# Fitting a nanobody to a SPOR domain

How does a binder cover oily side chains when charged ones lie right beside them? That is the problem posed by this site on a SPOR domain-containing protein from Bacteroidota, where helices, strands and loops mix both kinds.

Target: MEIYASYSSDSEYYTIQVGFGTYQRAENLKSQVDVDFPGWNSKIVFDSPTYRVHVGKFKTKLEAERRFIEVRQKYPASLLLRPEKSLR

Starting nanobody: QVKLQESGGGLVQPGESLTLSCAVSVRISSLYVVGWYRQAPGKQREMVASILSSGLIYYLDSVKGRFTVSRDNTKNTVKLQMNSLKPEDTAIYYCNALKVTRRGAIAYWGQGTQVTVSS

Folding the sequences together gives this model.
Amino acid sequence: MEIYASYSSDSEYYTIQVGFGTYQRAENLKSQVDVDFPGWNSKIVFDSPTYRVHVGKFKTKLEAERRFIEVRQKYPASLLLRPEKSLR
Amino acid sequence: QVKLQESGGGLVQPGESLTLSCAVSVRISSLYVVGWYRQAPGKQREMVASILSSGLIYYLDSVKGRFTVSRDNTKNTVKLQMNSLKPEDTAIYYCNALKVTRRGAIAYWGQGTQVTVSS
């Protein structure tokens, strides 16, 4: 993640947050994401007080940024999350 | 609140050029992504070009080599230079920006500017 969007996941990989909200909103969003990106790992992550929908697991920043562009085609409010341990 | 205002659209002949400009109400350096989408009547909206804060630039395959997106942090504008225009480029062009928030991100949209390439 660049100097303007430094959100980190608690994971060892980059991932894309496609949205957040109540549990019901997150469940609905995850269902749509699974249709739009079949075979990508998607999950709901609780980060009080919201539930967040993540899609994808990416090892490198370059791959993550390119996949982020793909996700933004359908989900323009998505955010690329970097792993905490990538902060060197 | 981020406000985006497009300008520079119009009617042109095939092969001509246009420059779209997007005035941004906040410092562009505070935006994670800036760029352009377009939508033709009866078609799905498509991303034309984006600049990530990392410096990564994306172009739609059909516009690569013809369109150039840029940002001017001093003038707070995002520009799309469109060369060698074709009738298939006819659409409403929307400036788009992504701002990171505490909870995630918010996408902002301009009202759009019409580009028409006559045949």

All structures and binding effects here are computed, with a model's judgment of each interface standing in for measurement. Numbering is sequential along each chain, without an antibody scheme.

The nanobody's CDR2 loop and framework meet the target's helical stretch from Glu65 to Gln73, while CDR3 reaches Pro76, Ala77, Leu79 and Phe20. Each trial changes the baseline, the best design so far.

## Trial 1: L31R

What happens when leucine in CDR1 becomes a charged arginine?

Result: The variant is far inferior by the score, and the model cannot place it confidently. Leu31 has no stable target contact, so contacts do not explain this. It may support the loop's shape.

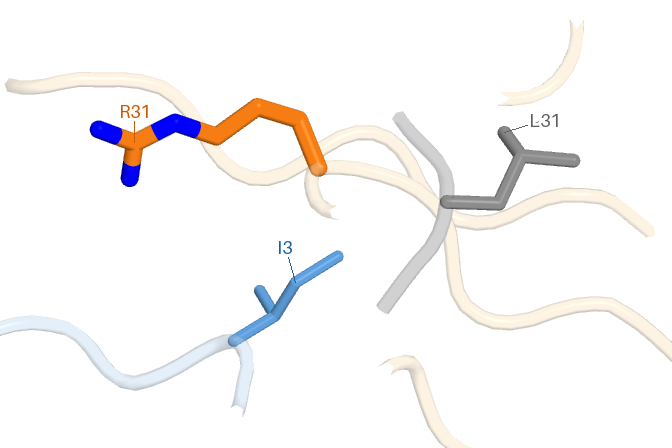
L31R near target Ile3, with the old side chain gray, the new one orange and the target blue. In every panel, a dashed line is a polar contact in that particular model; the text follows the consensus of the predictions, so the two can differ.

## Trial 2: V100M

How does a longer, flexible methionine fare in CDR3?

Result: By the score, it is much inferior. Met100 rests on target Leu79 as valine does, but the binder's Arg103 loses its backbone hydrogen bond to target Gln17. Compact, branched valine may hold the loop in better register.

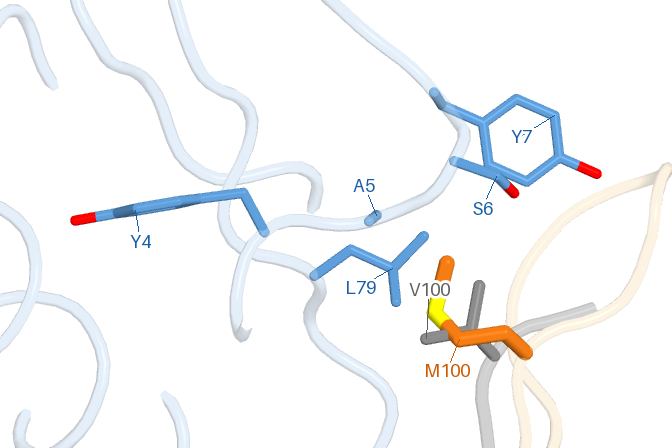
V100M with target Tyr7 and Leu79.

## Trial 3: S54R

What if a small CDR2 serine becomes arginine?

Result: This change is inferior by the score. A salt bridge replaces serine's hydrogen bond to target Glu65, but Arg54 also approaches the target's positive Lys61, and the binder's Leu52 comes off Glu65. Repulsion and lost packing probably outweigh the new pairing.

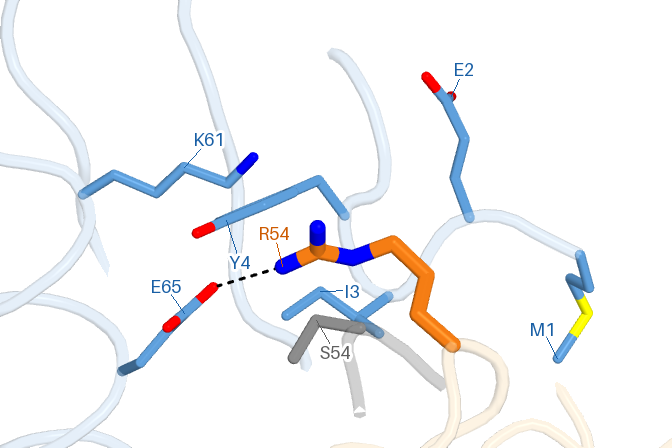
S54R with target Lys61 and Glu65.

## Trial 4: V100E/T101R

What do adjacent opposite charges do in CDR3?

Result: The pair is inferior by a wide margin. Glu100 gives up valine's packing on target Leu79, and Arg101 loses threonine's glancing contact with Tyr7. The binder's Arg103 gains a salt bridge to Asp47, but its Leu52 leaves Glu65 and its Ala107 leaves Pro76. Lost packing is a plausible cause, though neither change is isolated.

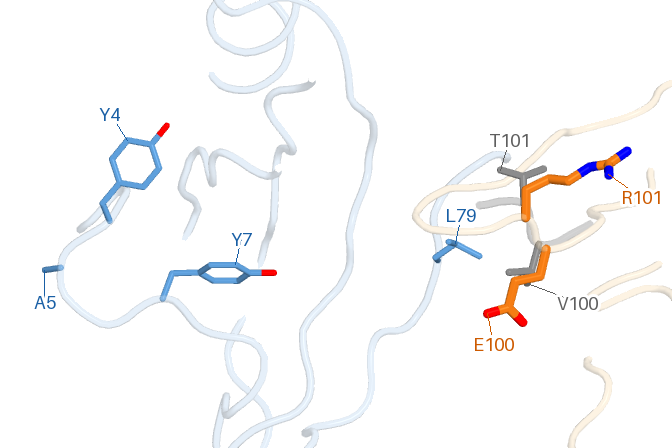
V100E/T101R with target Tyr7 and Leu79.

## Trial 5: R103G

What follows from removing this CDR3 side chain?

Result: The score rates the glycine variant inferior. It keeps a backbone hydrogen bond to target Arg52 but loses the one to Gln17 and arginine's packing on Phe20. The binder's Leu52 also leaves Glu65. New hydrogen bonds, from binder Tyr32 to the Leu80 backbone and binder Tyr37 to Arg72, apparently cannot compensate.

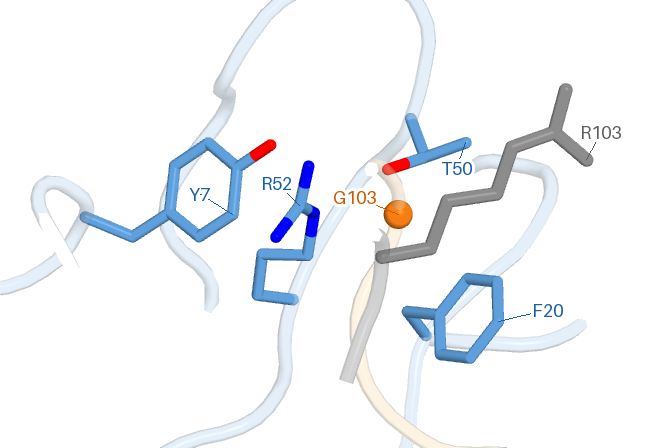
R103G with target Phe20 and Arg52.

## Trial 6: Y32W

How does a larger aromatic ring fare in CDR1?

Result: Tryptophan is far inferior by the score. Tyr32 lies against target Phe68, whereas the variant has no reliable pose. The rigid double ring may be hard to accommodate.

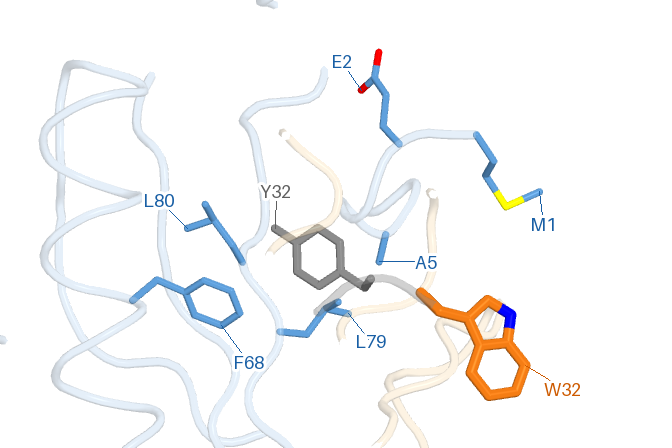
Y32W with target Phe68, Leu79 and Leu80.

## Trial 7: Y32R

And arginine at the same position?

Result: By the score it is superior, and Y32R joins the baseline. Arg32 gives up the ring's packing on target Phe68 and only grazes Leu79, so contacts do not explain the gain. A flexible chain may fit more easily than either ring.

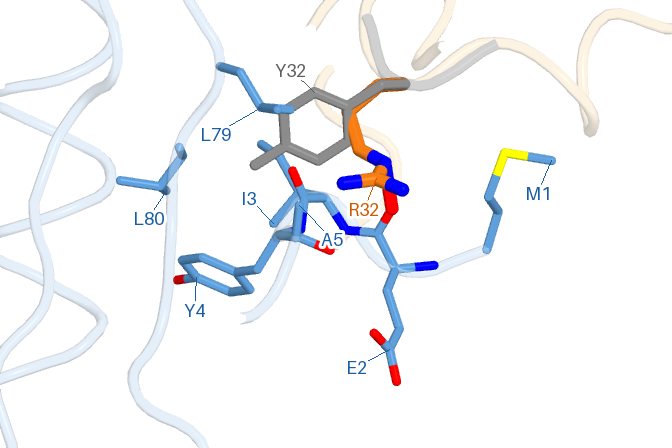
Y32R with target Leu79 and Leu80.

## Trial 8: L52R/Y58I

What if CDR2 gains a charge and sheds a ring?

Result: This design is greatly inferior, with no dependable placement. In the baseline, Leu52 lies against target Glu65 and Phe68, while Tyr58 covers Ile69 and hydrogen-bonds to Gln73. Burying a charge or removing the tyrosine could each be responsible.

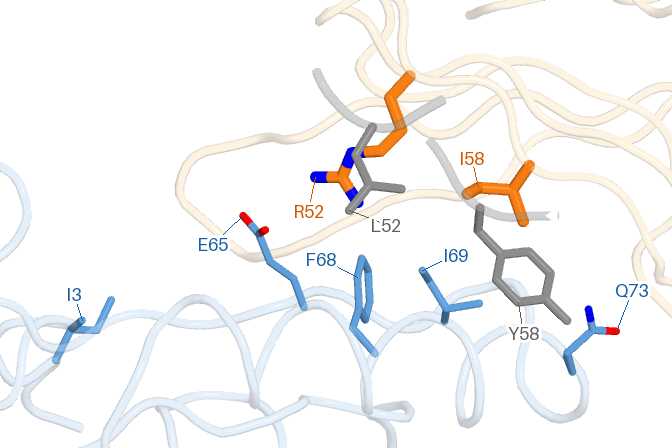
L52R/Y58I with target Glu65, Phe68, Ile69 and Gln73.

## Trial 9: S29H

What does histidine do in place of this CDR1 serine?

Result: The two are about level by the score, and the baseline stays. Neither residue holds a target contact, which may explain the tolerance.

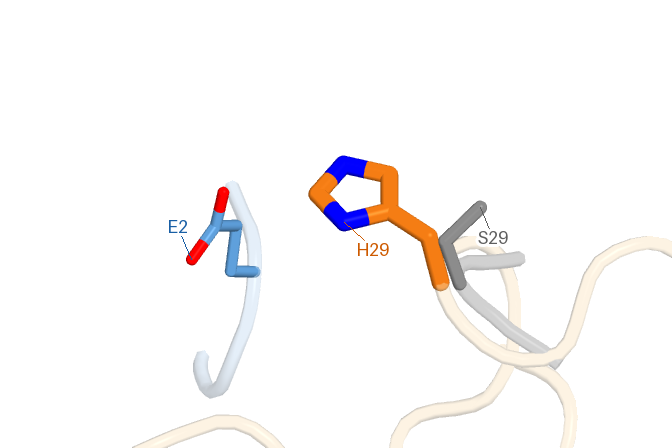
S29H near target Glu2.

## Trial 10: T101P

How does CDR3 respond to proline?

Result: The score marks it as far inferior. Neither Thr101 nor Pro101 engages the target steadily, yet the binder's Arg103 loses its backbone bond to Gln17 and its packing on Pro49. Proline restricts the backbone and probably distorts the loop.

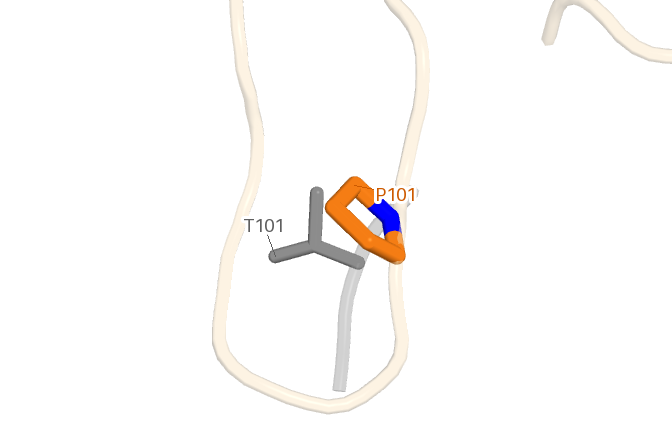
T101P, with no target residue near enough to draw.

## Trial 11: S30M

What about methionine at another CDR1 serine?

Result: The variant is comparable by the score and is not kept. Like serine, Met30 makes no lasting target contact, so its added hydrophobic surface seems to go unused.

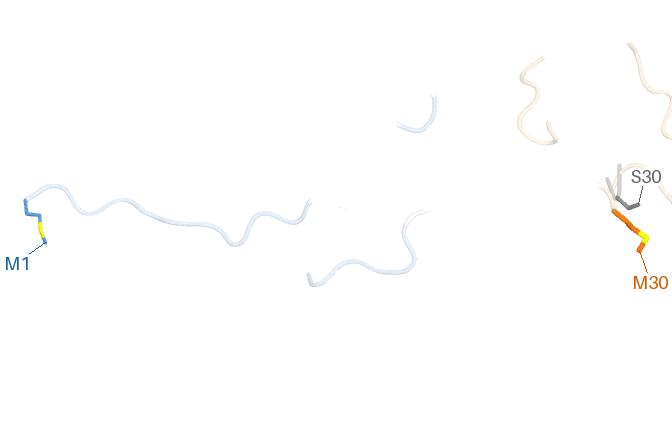
S30M near target Met1.

## Trial 12: L52F/L56Y

What happens when two CDR2 leucines turn aromatic?

Result: Together they are much inferior. Phe52 keeps target Phe68 and trades Glu65 for Ile69, while Tyr56 loses leucine's contact with Glu65. The binder's Ser54, Val33 and Met47 lose contacts with Glu65, Phe68 and Ile69 respectively, though its Tyr37 gains a hydrogen bond to Arg72. The combined bulk may shift the nanobody along the helix.

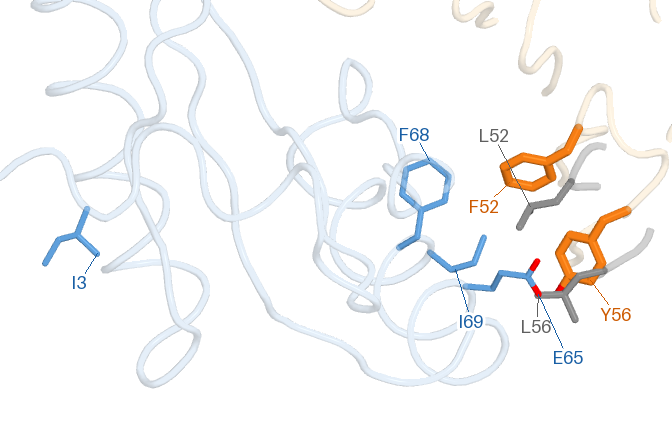
L52F/L56Y with target Glu65, Phe68 and Ile69.

## Trial 13: S53Q/V100M

How does the CDR3 methionine fare alongside a CDR2 glutamine?

Result: By the score, the combination is far inferior. Neither Ser53 nor Gln53 holds the target. Met100 retains contact with Leu79, but binder Arg103 again loses its backbone bond to Gln17. The echo of trial 2 suggests that methionine alone could account for this.

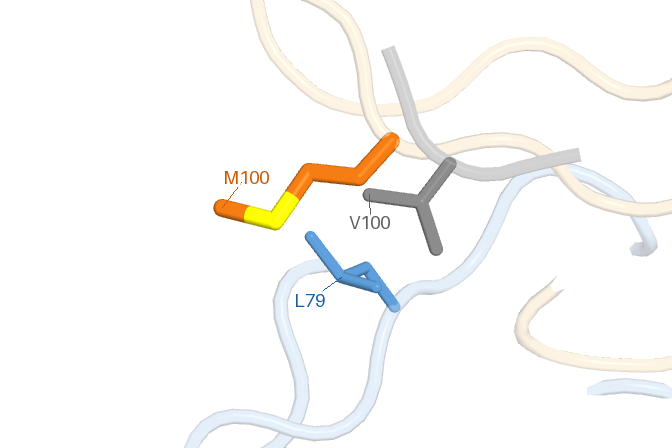
V100M with target Leu79.

## Trial 14: L56F/T101I

What if CDR2 takes a phenylalanine and CDR3 an isoleucine?

Result: The pair is superior by the score, and both changes enter the baseline. Phe56 preserves leucine's packing on target Glu65. Ile101 settles against Phe20, where threonine had no steady partner, and the binder's Arg32 now packs on Leu79. Extra nonpolar contact plausibly helps, but neither change can be credited alone.

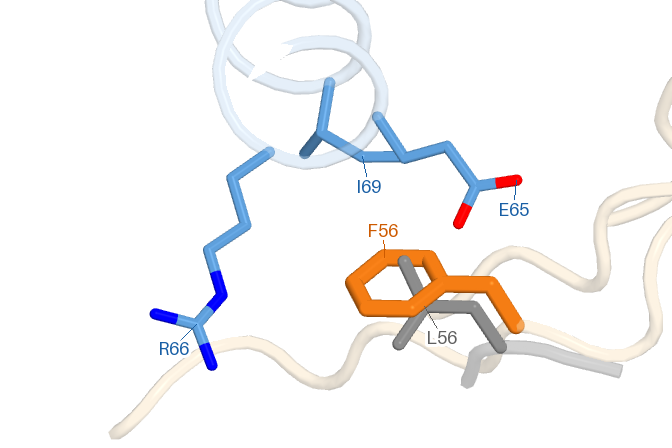
L56F with target Glu65, Arg66 and Ile69.

## Trial 15: L98V/R103T

What do two shorter, branched side chains do in CDR3?

Result: This variant is far inferior, and its pose is uncertain. In the baseline, Leu98 rests on target Ala77. Arg103 lies along Phe20 and Pro49, forms a salt bridge with Asp47, bonds to the Ser48 backbone and uses its own backbone to reach Gln17, despite the like charge of Arg52 nearby. Threonine probably cannot span these partners, though L98V may also contribute.

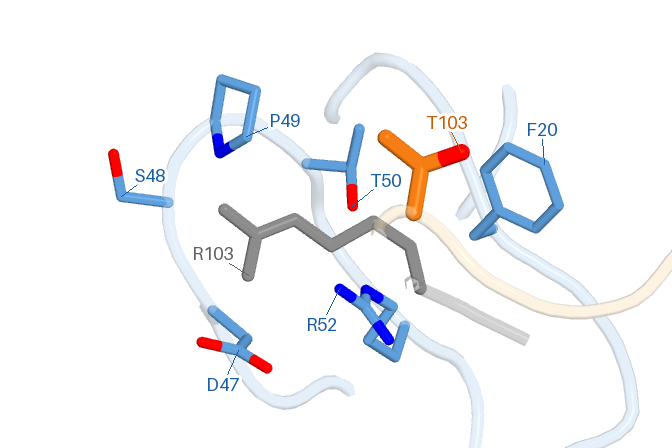
R103T with target Phe20, Asp47, Ser48, Pro49 and Arg52.

## Trial 16: Y58V

What if this tyrosine at the end of CDR2 becomes valine?

Result: The score finds it inferior by a large margin. Val58 still touches target Ile69, but the binder's Arg32, Met47 and Ile101 lose their packing on Leu79, Arg72 and Phe20 respectively. Such distant losses suggest that the ring helps orient the whole nanobody.

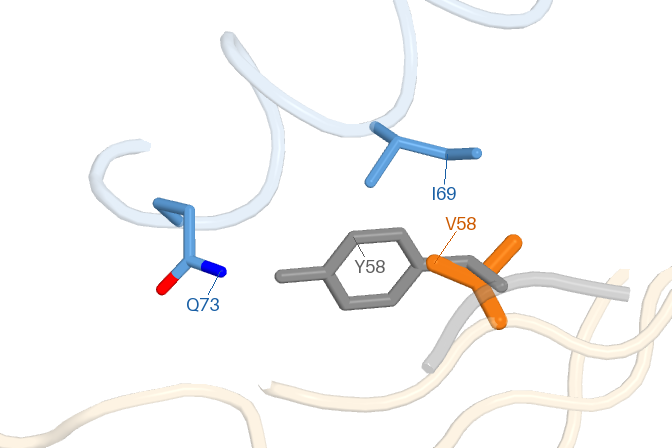
Y58V with target Ile69 and Gln73.

## The resulting design

The best design carries Y32R/L56F/T101I. It is far superior to the start by the score, and its interface is predicted with confidence.

Final nanobody: QVKLQESGGGLVQPGESLTLSCAVSVRISSLRVVGWYRQAPGKQREMVASILSSGFIYYLDSVKGRFTVSRDNTKNTVKLQMNSLKPEDTAIYYCNALKVIRRGAIAYWGQGTQVTVSS

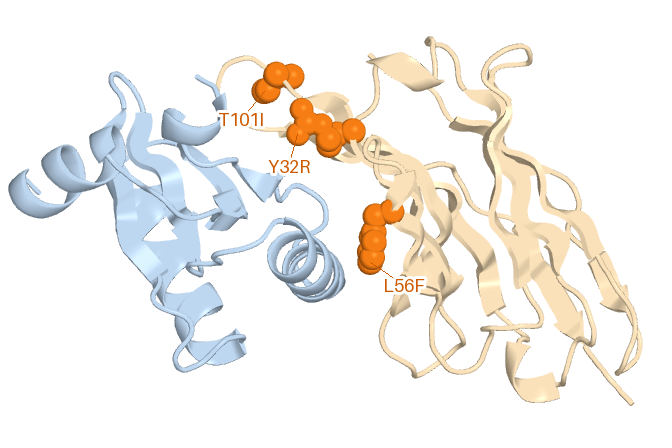
The final complex, with the target pale blue, the binder pale orange and the changed side chains as orange spheres.

## What this target wants

Along the helix, the predictions favor nonpolar cover with small, well-placed polar contacts. The binder's Val33, Met47, Leu52, Phe56 and Tyr58 cover the target from Glu65 to Gln73. Its Ser54 hydrogen-bonds to Glu65, while its Tyr37 and Asn96 hold Arg72. Position 58 appears to need tyrosine's size.

In CDR3, they favor branched hydrophobic residues: Leu98 on target Ala77, Val100 on Leu79 and Ile101 on Phe20. Long, positive Arg103 suits the target patch from Asp47 to Pro49, and the binder's Ala107 and Trp109 cover Pro76. In CDR1, arginine is preferred to either ring tried at 32, while 29 and 30 tolerate the changes tested.

The predictions argue against arginine at binder positions 31 and 54, tryptophan at 32, methionine at 100, proline at 101, glycine at 103, and the paired rings Phe52 and Tyr56. They also suggest judging each change across the whole interface, since a side chain can keep its own partner while contacts elsewhere fall away.